The surface that the binder covers on its target, an Rrf2 family protein, combines a helical stretch rich in arginine and lysine with a neighboring helix and adjoining loops. The binder is a 78-residue minibinder that initially meets this surface through its second and fourth helices.

Target sequence: MNSDFCVAVHGLVYLKHKNDMVPSEELAKNICTNPARVRKVMARLKRAGLVQTKEGKVGGYSSVEKAGDITLYRIAEALSIRFVDASWRSGDSDMSCLIASGMAEVMNGIYLELNGLCLDKLKQITVGEVEKQLFSRKRKGEAK

Starting binder: DEDDEDDEDEEDNAEIAIELRLQAKYLARYGLRKVKRPGNRRRFKRLVRQGYRALRQRPPNLKRASRAISQAYSLIGN

The two are predicted to dock like this:
């Protein structure tokens, strides 16, 4: 789900910025979503080693060591995100027409290539870089 | 055999249950003293107990637990 991708990126940047344990309710308030959705996203991130939980005064989640080096690719991978995909395929592989029987495989190949390009781009973007962009707006980098 | 829940969610649900148990423990240990109004303190205690009860169900009722714990959290400072 692409919207879960945004929740994850937002959550990881917020956790890095807070540099402390953050409850799912605080994350949800900042992201503008509900705590159950945050928990589902964070569960997948934790399984991939991108966030941690531990017993503490607050409960919730915290960033891992060197969280700023986490690529958006690793986040997409943890969430099994396909940015270019279609649930429907035209044609029918059992038909004798080469167009009708072959189109789904050809389109699958095109979608795979496009997804590969998206993922390659995400390997170049880190949580730290997203954080930097966000805070450069605060320092008037936006104006000049 | 409903089609709205899959076996592949089981690992996610285990992680969600872990976080909910940690937050329930935090609320039980530290949260009550941060609730100001007496009526809210009574409601807070009830909500935390409801969260624990939901987490003890087999399988844990994560929707009910999440709702109860989030409502209890919202009473902190009020």
């Amino acid at each position: 789900m692409n919207s879960d991708f945004c929740v994850a990126v937002h959550g990881l940047v917020y956790l890095k910025h807070k540099n402390d344990m953050v409850p799912s309710e605080e994350l949800a308030k900042n992201i503008c979503t509900n705590p159950a959705r945050v928990r589902k996203v964070m569960a997948r991130l934790k399984r991939a080693g991108l966030v941690q939980t531990k017993e503490g005064k607050v409960g919730g989640y915290s960033s891992v060591e060197k969280a700023g080096d986490i690529t958006l690719y690793r986040i997409a991978e943890a969430l099994s995100i396909r940015f270019v995909d279609a649930s429907w395929r035209s044609g029918d592989s059992d038909m004798s027409c080469l167009i009708a029987s072959g189109m789904a495989e050809v389109m699958n190949g095109i979608y795979l290539e496009l997804n590969g390009l998206c993922l390659d781009k995400l390997k170049q973007i880190t949580v730290g870089e997203v954080e930097k962009q966000l805070f450069s707006r605060k320092r008037k980098g936006e104006a000049k | 055999d409903e089609d709205d829940e899959d076996d592949e969610d089981e690992e996610d649900n285990a992680e969600i249950a872990i976080e909910l148990r940690l937050q329930a423990k935090y609320l039980a240990r530290y949260g009550l003293r941060k609730v100001k109004r007496p009526g809210n303190r009574r409601r807070f205690k009830r909500l935390v107990r409801q969260g624990y009860r939901a987490l003890r169900q087999r399988p844990p009722n994560l929707k009910r637990a999440s709702r109860a714990i989030s409502q209890a959290y919202s009473l902190i400072g009020n």

All structures and changes in binding described here come from computation, not measurement. Each step applies several mutations to the baseline, the best binder so far, so its outcome belongs to the combination.

In step 1, E8L/S74R is predicted to improve binding. Neither original residue holds a steady contact. L8, in a binder loop, now rests against target K40, while R74 stays free. Binder D4 also gains a salt bridge to target R37 and packing on K40, although it approaches the like-charged target D4. Both mutations enter the baseline.

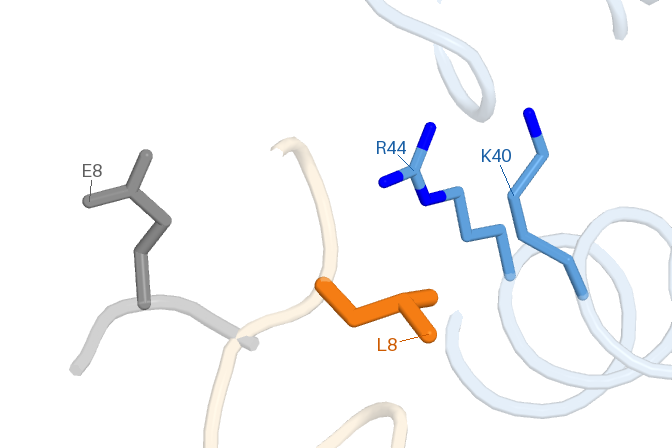
E8L near target K40 and R44, with the old binder overlaid on the new pose, the old side chain gray, the new one orange and target residues blue. The close-ups each come from a single predicted structure, whose polar contacts are dashed; the text goes by what most predictions agree on, which may be fewer bonds.

Where I18T/E19D/S70N is made in step 2, predicted affinity falls sharply. The variant cannot be placed reliably on the target. In the baseline, E19 bonds to target S24 and R39 and lies against Y61, S70 hydrogen-bonds to target E25, and I18 only grazes target K46. Disturbing these polar links may account for the loss.

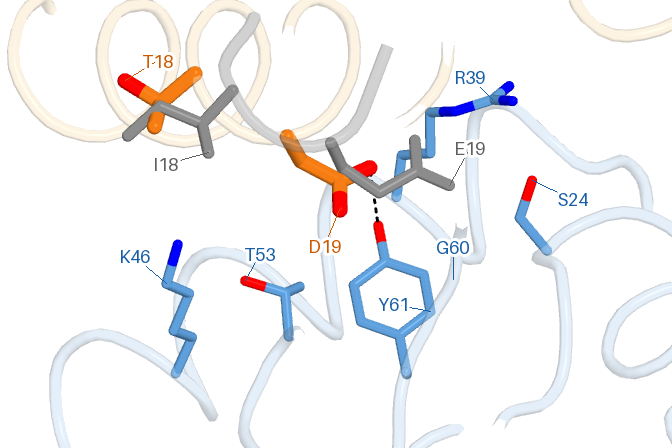
E19D and I18T with target S24, R39, K46 and Y61.

Step 3, D3E/E11I/L22F, is classed as strongly affinity-lowering in the prediction, and no dependable binding mode emerges. Binder D3 has no stable contact to lose, but isoleucine cannot reproduce the salt bridge from E11 to target R47, and phenylalanine replaces a leucine that sits against target E55.

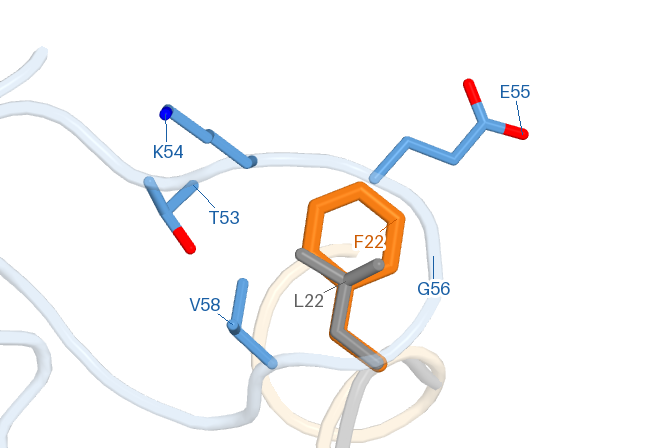
L22F beside target T53, K54 and E55.

The modeled complex in step 4 suggests that D7Q/E15F greatly loosens binding. Q7 keeps the backbone hydrogen bond that D7 makes to target R44. F15 still touches target A43 and K46 but loses the K46 salt bridge and R47 packing, and binder D4 loses its bridge to target R37. An aromatic ring seems a poor substitute for an acid on this basic helix.

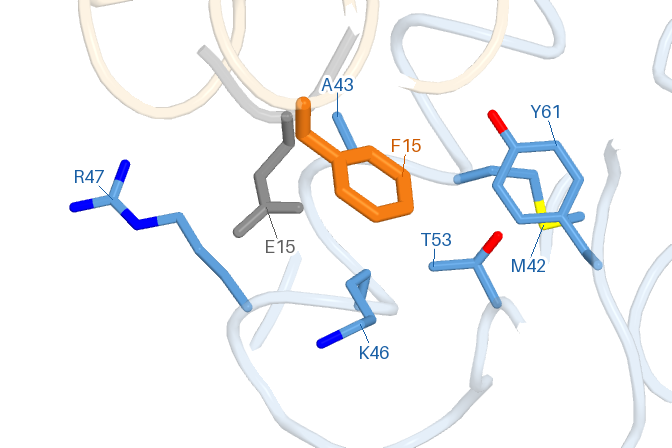
E15F facing target A43, K46 and R47.

In step 5, E11D/E19K is expected to weaken binding severely, and the binder's position becomes uncertain. The acid paired with target R47 is shortened, and the one paired with target R39 turns positive, making repulsion a plausible contributor.

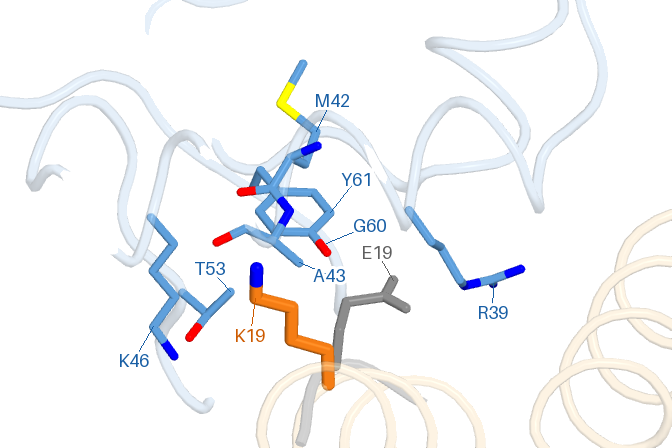
E19K overlaid on the earlier pose, near target R39, T53 and Y61.

With D7K/I16P/Y26K in step 6, computed affinity drops steeply and no clear pose remains. In the baseline, D7 contacts target R44, I16 target R39, and Y26 target K57 and V58. Proline may distort the binder's second helix, while both lysines bring positive charge toward basic target residues.

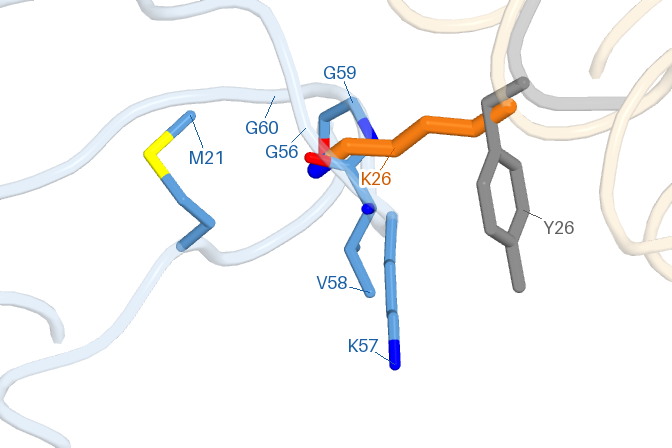
Y26K overlaid on the earlier pose, near target K57 and V58.

The step 7 variant, D1H/E11Y, is predicted to be affinity-lowering. Y11 still lies against target R47 but cannot form the salt bridge, and binder E15 loses its packing on that arginine. H1 gives up only a marginal contact with target N34, so the missing charge pair is the likelier cause.

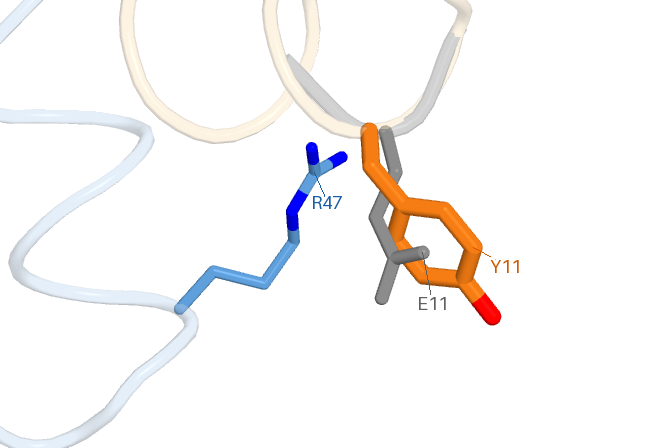
E11Y beside target R47.

Modeling of step 8 suggests that N13K/E19V/L22Y tightens binding. V19 gives up the glutamate's bonds to target S24 and R39 and sits against T53 and Y61. Y22 spans target T53, K54 and E55, where leucine reaches only E55, and binder Q23 gains a hydrogen bond to target S24. Binder position 13 stays off the interface. Broader packing on the target's loops apparently outweighs the lost salt bridge, and the variant becomes the baseline.

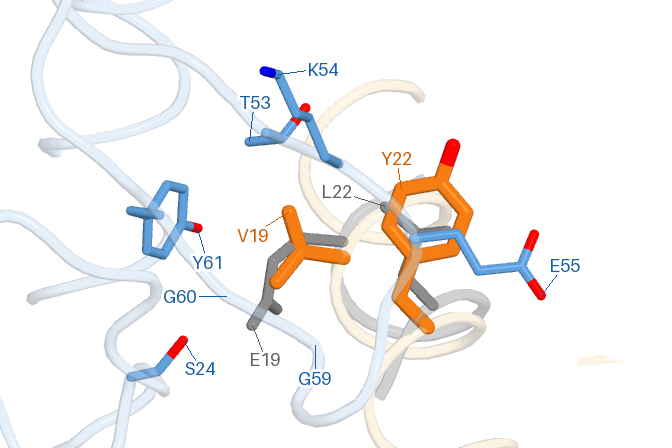
E19V and L22Y with target T53, K54, E55 and Y61.

In step 9, D12R/Y73T greatly weakens predicted binding, leaving no trustworthy arrangement of the complex. Binder D12 pairs with target R44 and R47, which would probably repel an arginine. Threonine also removes the ring that binder Y73 lays against target P23 and E25.

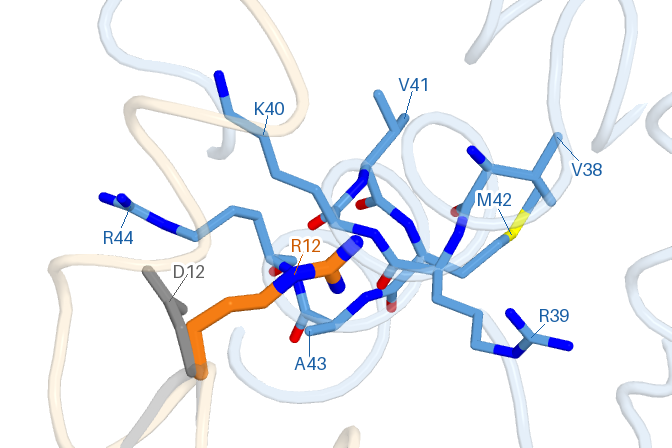
D12R overlaid on the earlier pose, near target K40, A43 and R44.

Where D9F/Q23R is made in step 10, modeled affinity plunges and the pose is unresolved. D9F removes a salt bridge to target R47. Binder Q23 hydrogen-bonds to target S24, E25 and R39, and arginine may be too long for this site or be repelled by R39.

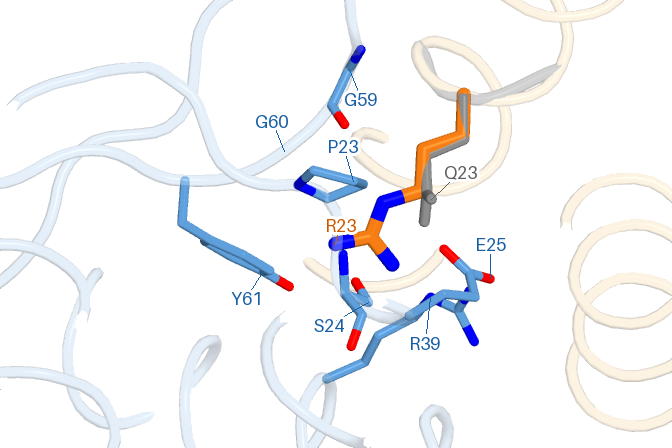
Q23R overlaid on the earlier pose, near target S24, E25 and R39.

Step 11, Q23E/S66G, is computed to be affinity-enhancing. E23 replaces the glutamine's hydrogen bond to target R39 with a salt bridge and drops the bond to target E25. It engages both backbone and side chain of target S24 and nestles against target P23, G59 and G60. G66 loses the serine's hydrogen bond to target R39, but binder V19 gains packing on target R39 and G60, and binder R74 pairs with target E25. These gains plausibly cover the losses, and both mutations are kept.

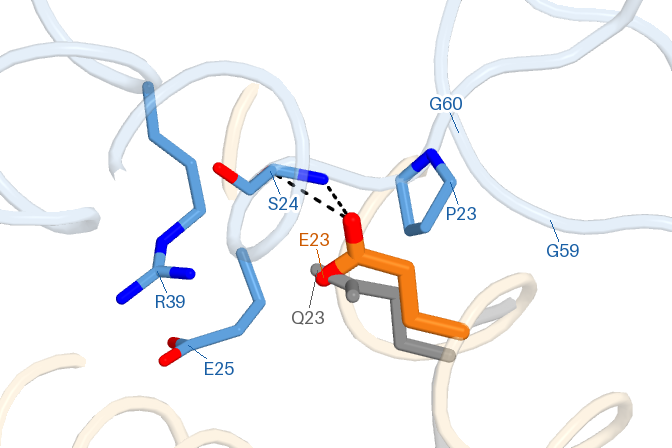
Q23E among target P23, S24, R39, G59 and G60.

The calculation for step 12 suggests that E11L/E23L loosens binding drastically, with no reliable placement of the binder. Leucine can supply neither the salt bridges to target R47 and R39 nor the hydrogen bonds to target S24, which probably explains the result.

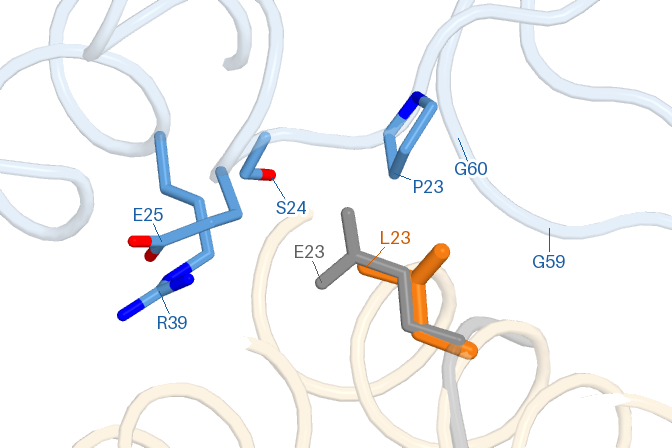
E23L overlaid on the earlier pose, near target P23, S24 and R39.

In step 13, L8E/I16T/R74S is predicted to weaken binding substantially. E8 keeps the packing on target K40 and adds a salt bridge, and T16, like isoleucine, touches target R39. S74, however, loses all steady contact with target E25. That loss, or the reduced nonpolar surface at binder positions 8 and 16, may outweigh the new charge pair.

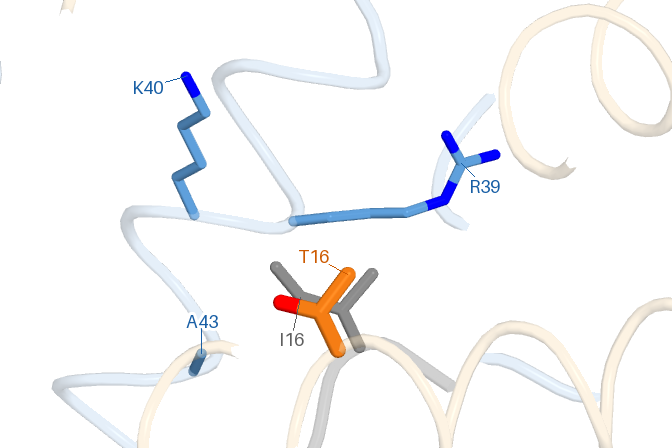
I16T beside target R39, K40 and A43.

With Y30R/G31A/R33P in step 14, expected affinity climbs. R30 only brushes target K57, as the tyrosine does, and binder positions 31 and 33 have no steady contact before or after. The contacts do not explain the gain. All three mutations are carried forward.

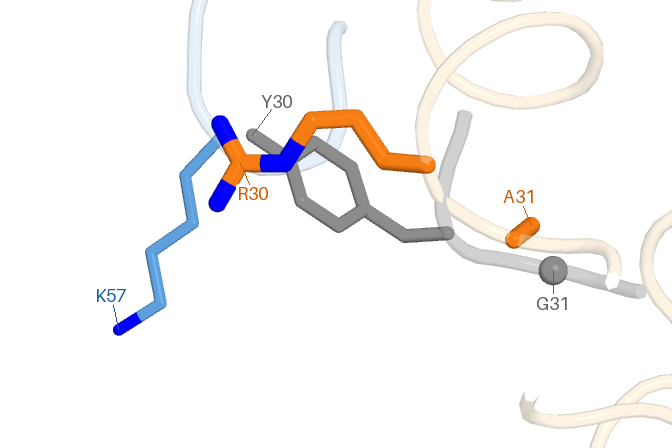
Y30R and G31A with target K57.

The step 15 variant, E11D/E15Q/V19H, is modeled as strongly affinity-lowering. D11 retains the salt bridge to target R47, whereas Q15 reduces the bridge with target K46 to a hydrogen bond. H19 gains a hydrogen bond to target Y61 but leaves T53. The lost charge and a bulkier, more polar replacement for valine may both contribute.

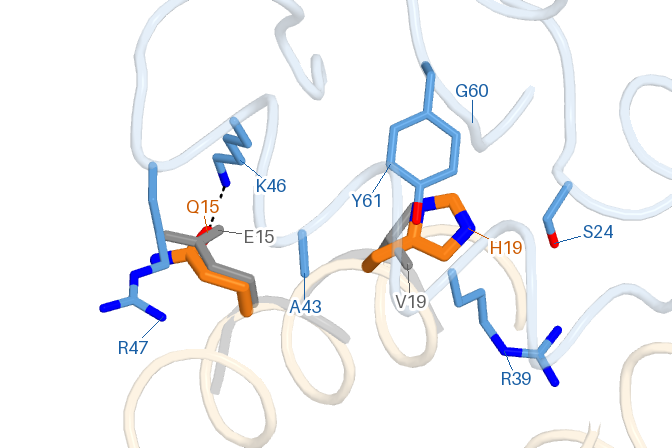
V19H and E15Q with target R39, K46, R47 and Y61.

The modeled complex in step 16 suggests that Y22R/G66Q loosens binding. R22 hydrogen-bonds to target T53 where tyrosine packs, and Q66 reaches target A36 and bonds to R39, which glycine scarcely meets. Meanwhile binder V19 loses its packing on target R39 and G60, as does binder R74 on target E25. The added bonds apparently do not repay the poorer fit.

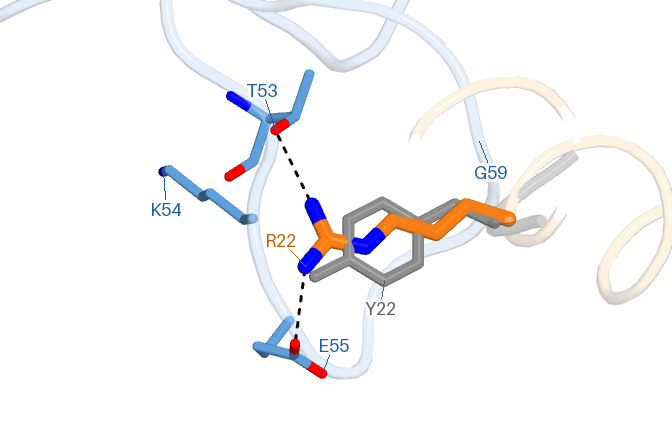
Y22R beside target T53, K54 and E55.

In step 17, D7F/L20H weakens computed binding. D7 forms a salt bridge to target K40 in this baseline, whereas F7 merely skims target R44. H20 keeps the leucine's contact with target R39, but binder V19 withdraws from target R39 and G60. New bonds from binder E23 and S70 to that arginine seem insufficient to compensate.

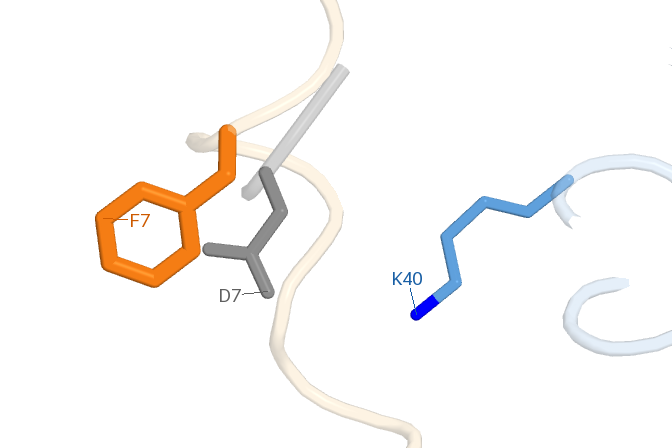
D7F near target K40.

Where D7S/E15D/Y22W is made in step 18, predicted affinity declines. S7 loses the salt bridge to target K40. The shorter D15 keeps its bridge to target K46 but no longer covers A43 and R47. W22 meets the same target residues as tyrosine, yet binder V19 and E23 both lose some packing, which suggests a looser fit.

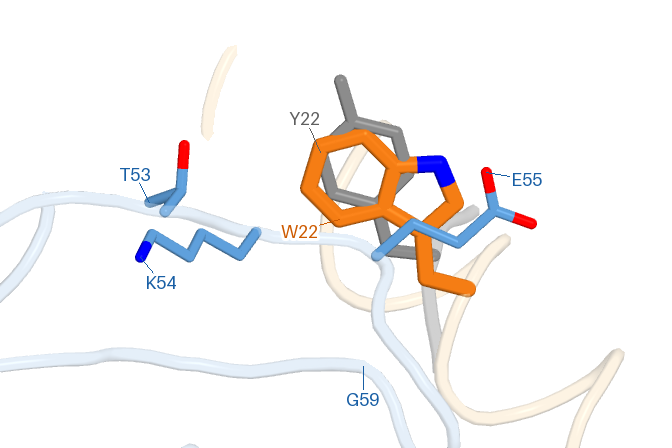
Y22W beside target T53, K54 and E55.

Step 19, E15D/Y73N/R74S, is affinity-lowering by prediction. D15 again holds only target K46. N73 still touches target E25 but loses the tyrosine's contact with target P23 and its hydrogen bond to the backbone of target V58, while S74 abandons the salt bridge to target E25. The shorter side chains appear to cost contact in both binder helices.

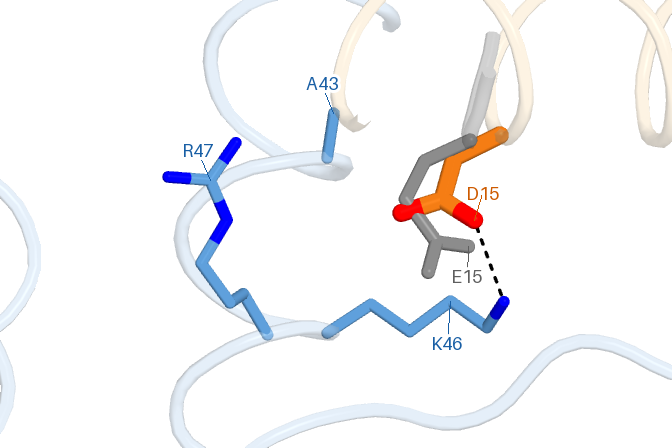
E15D facing target A43, K46 and R47.

The best design is the baseline set in step 14. It carries E8L/N13K/E19V/L22Y/Q23E/Y30R/G31A/R33P/S66G/S74R, has a confidently modeled interface, and is predicted to bind far better than the starting binder.

Final binder: DEDDEDDLDEEDKAEIAIVLRYEAKYLARRALPKVKRPGNRRRFKRLVRQGYRALRQRPPNLKRAGRAISQAYRLIGN

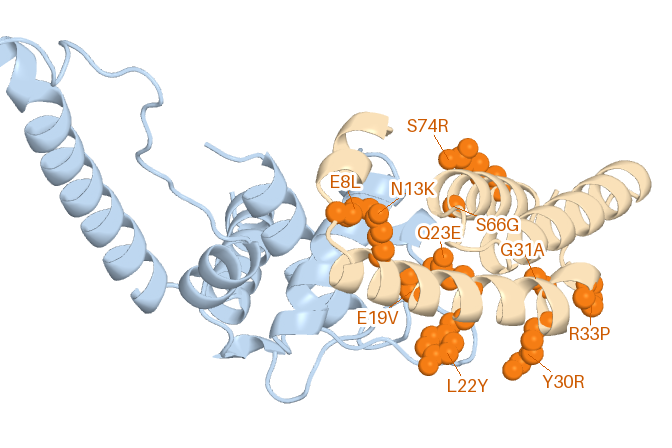
The whole final complex, with the target pale blue, the binder pale orange and side chains that differ from the start as orange spheres.

The predictions favor an acidic binder face against the target's basic helix, although no mutation is tested alone. Binder D7, D9, E11, D12 and E15 supply salt bridges across target K40, R44, K46 and R47. At binder position 15, glutamate offers both charge and reach. Nonpolar L8, I16 and L20 on the binder lie against the long side chains of target K40 and R39.

Toward the target's loops, the favored binder has a compact hydrophobic residue at 19 against target T53 and Y61, and tyrosine at 22 along target T53 to E55. Glutamate at 23 hydrogen-bonds to target S24; its bridge to target R39 varies between models and is absent from the final one. Binder K25 and R29 pair with target E55, and binder Y26 covers target K57 and V58. In the fourth helix, tyrosine at 73 and arginine at 74 engage the region around target E25.

The predictions disfavor combinations that neutralize or shorten the binder's acids at 11 and 15, put positive charge at 12, 19 or 23, introduce proline at 16, or trim the side chains at 73 and 74. They also argue against adding hydrogen bonds at the expense of existing packing.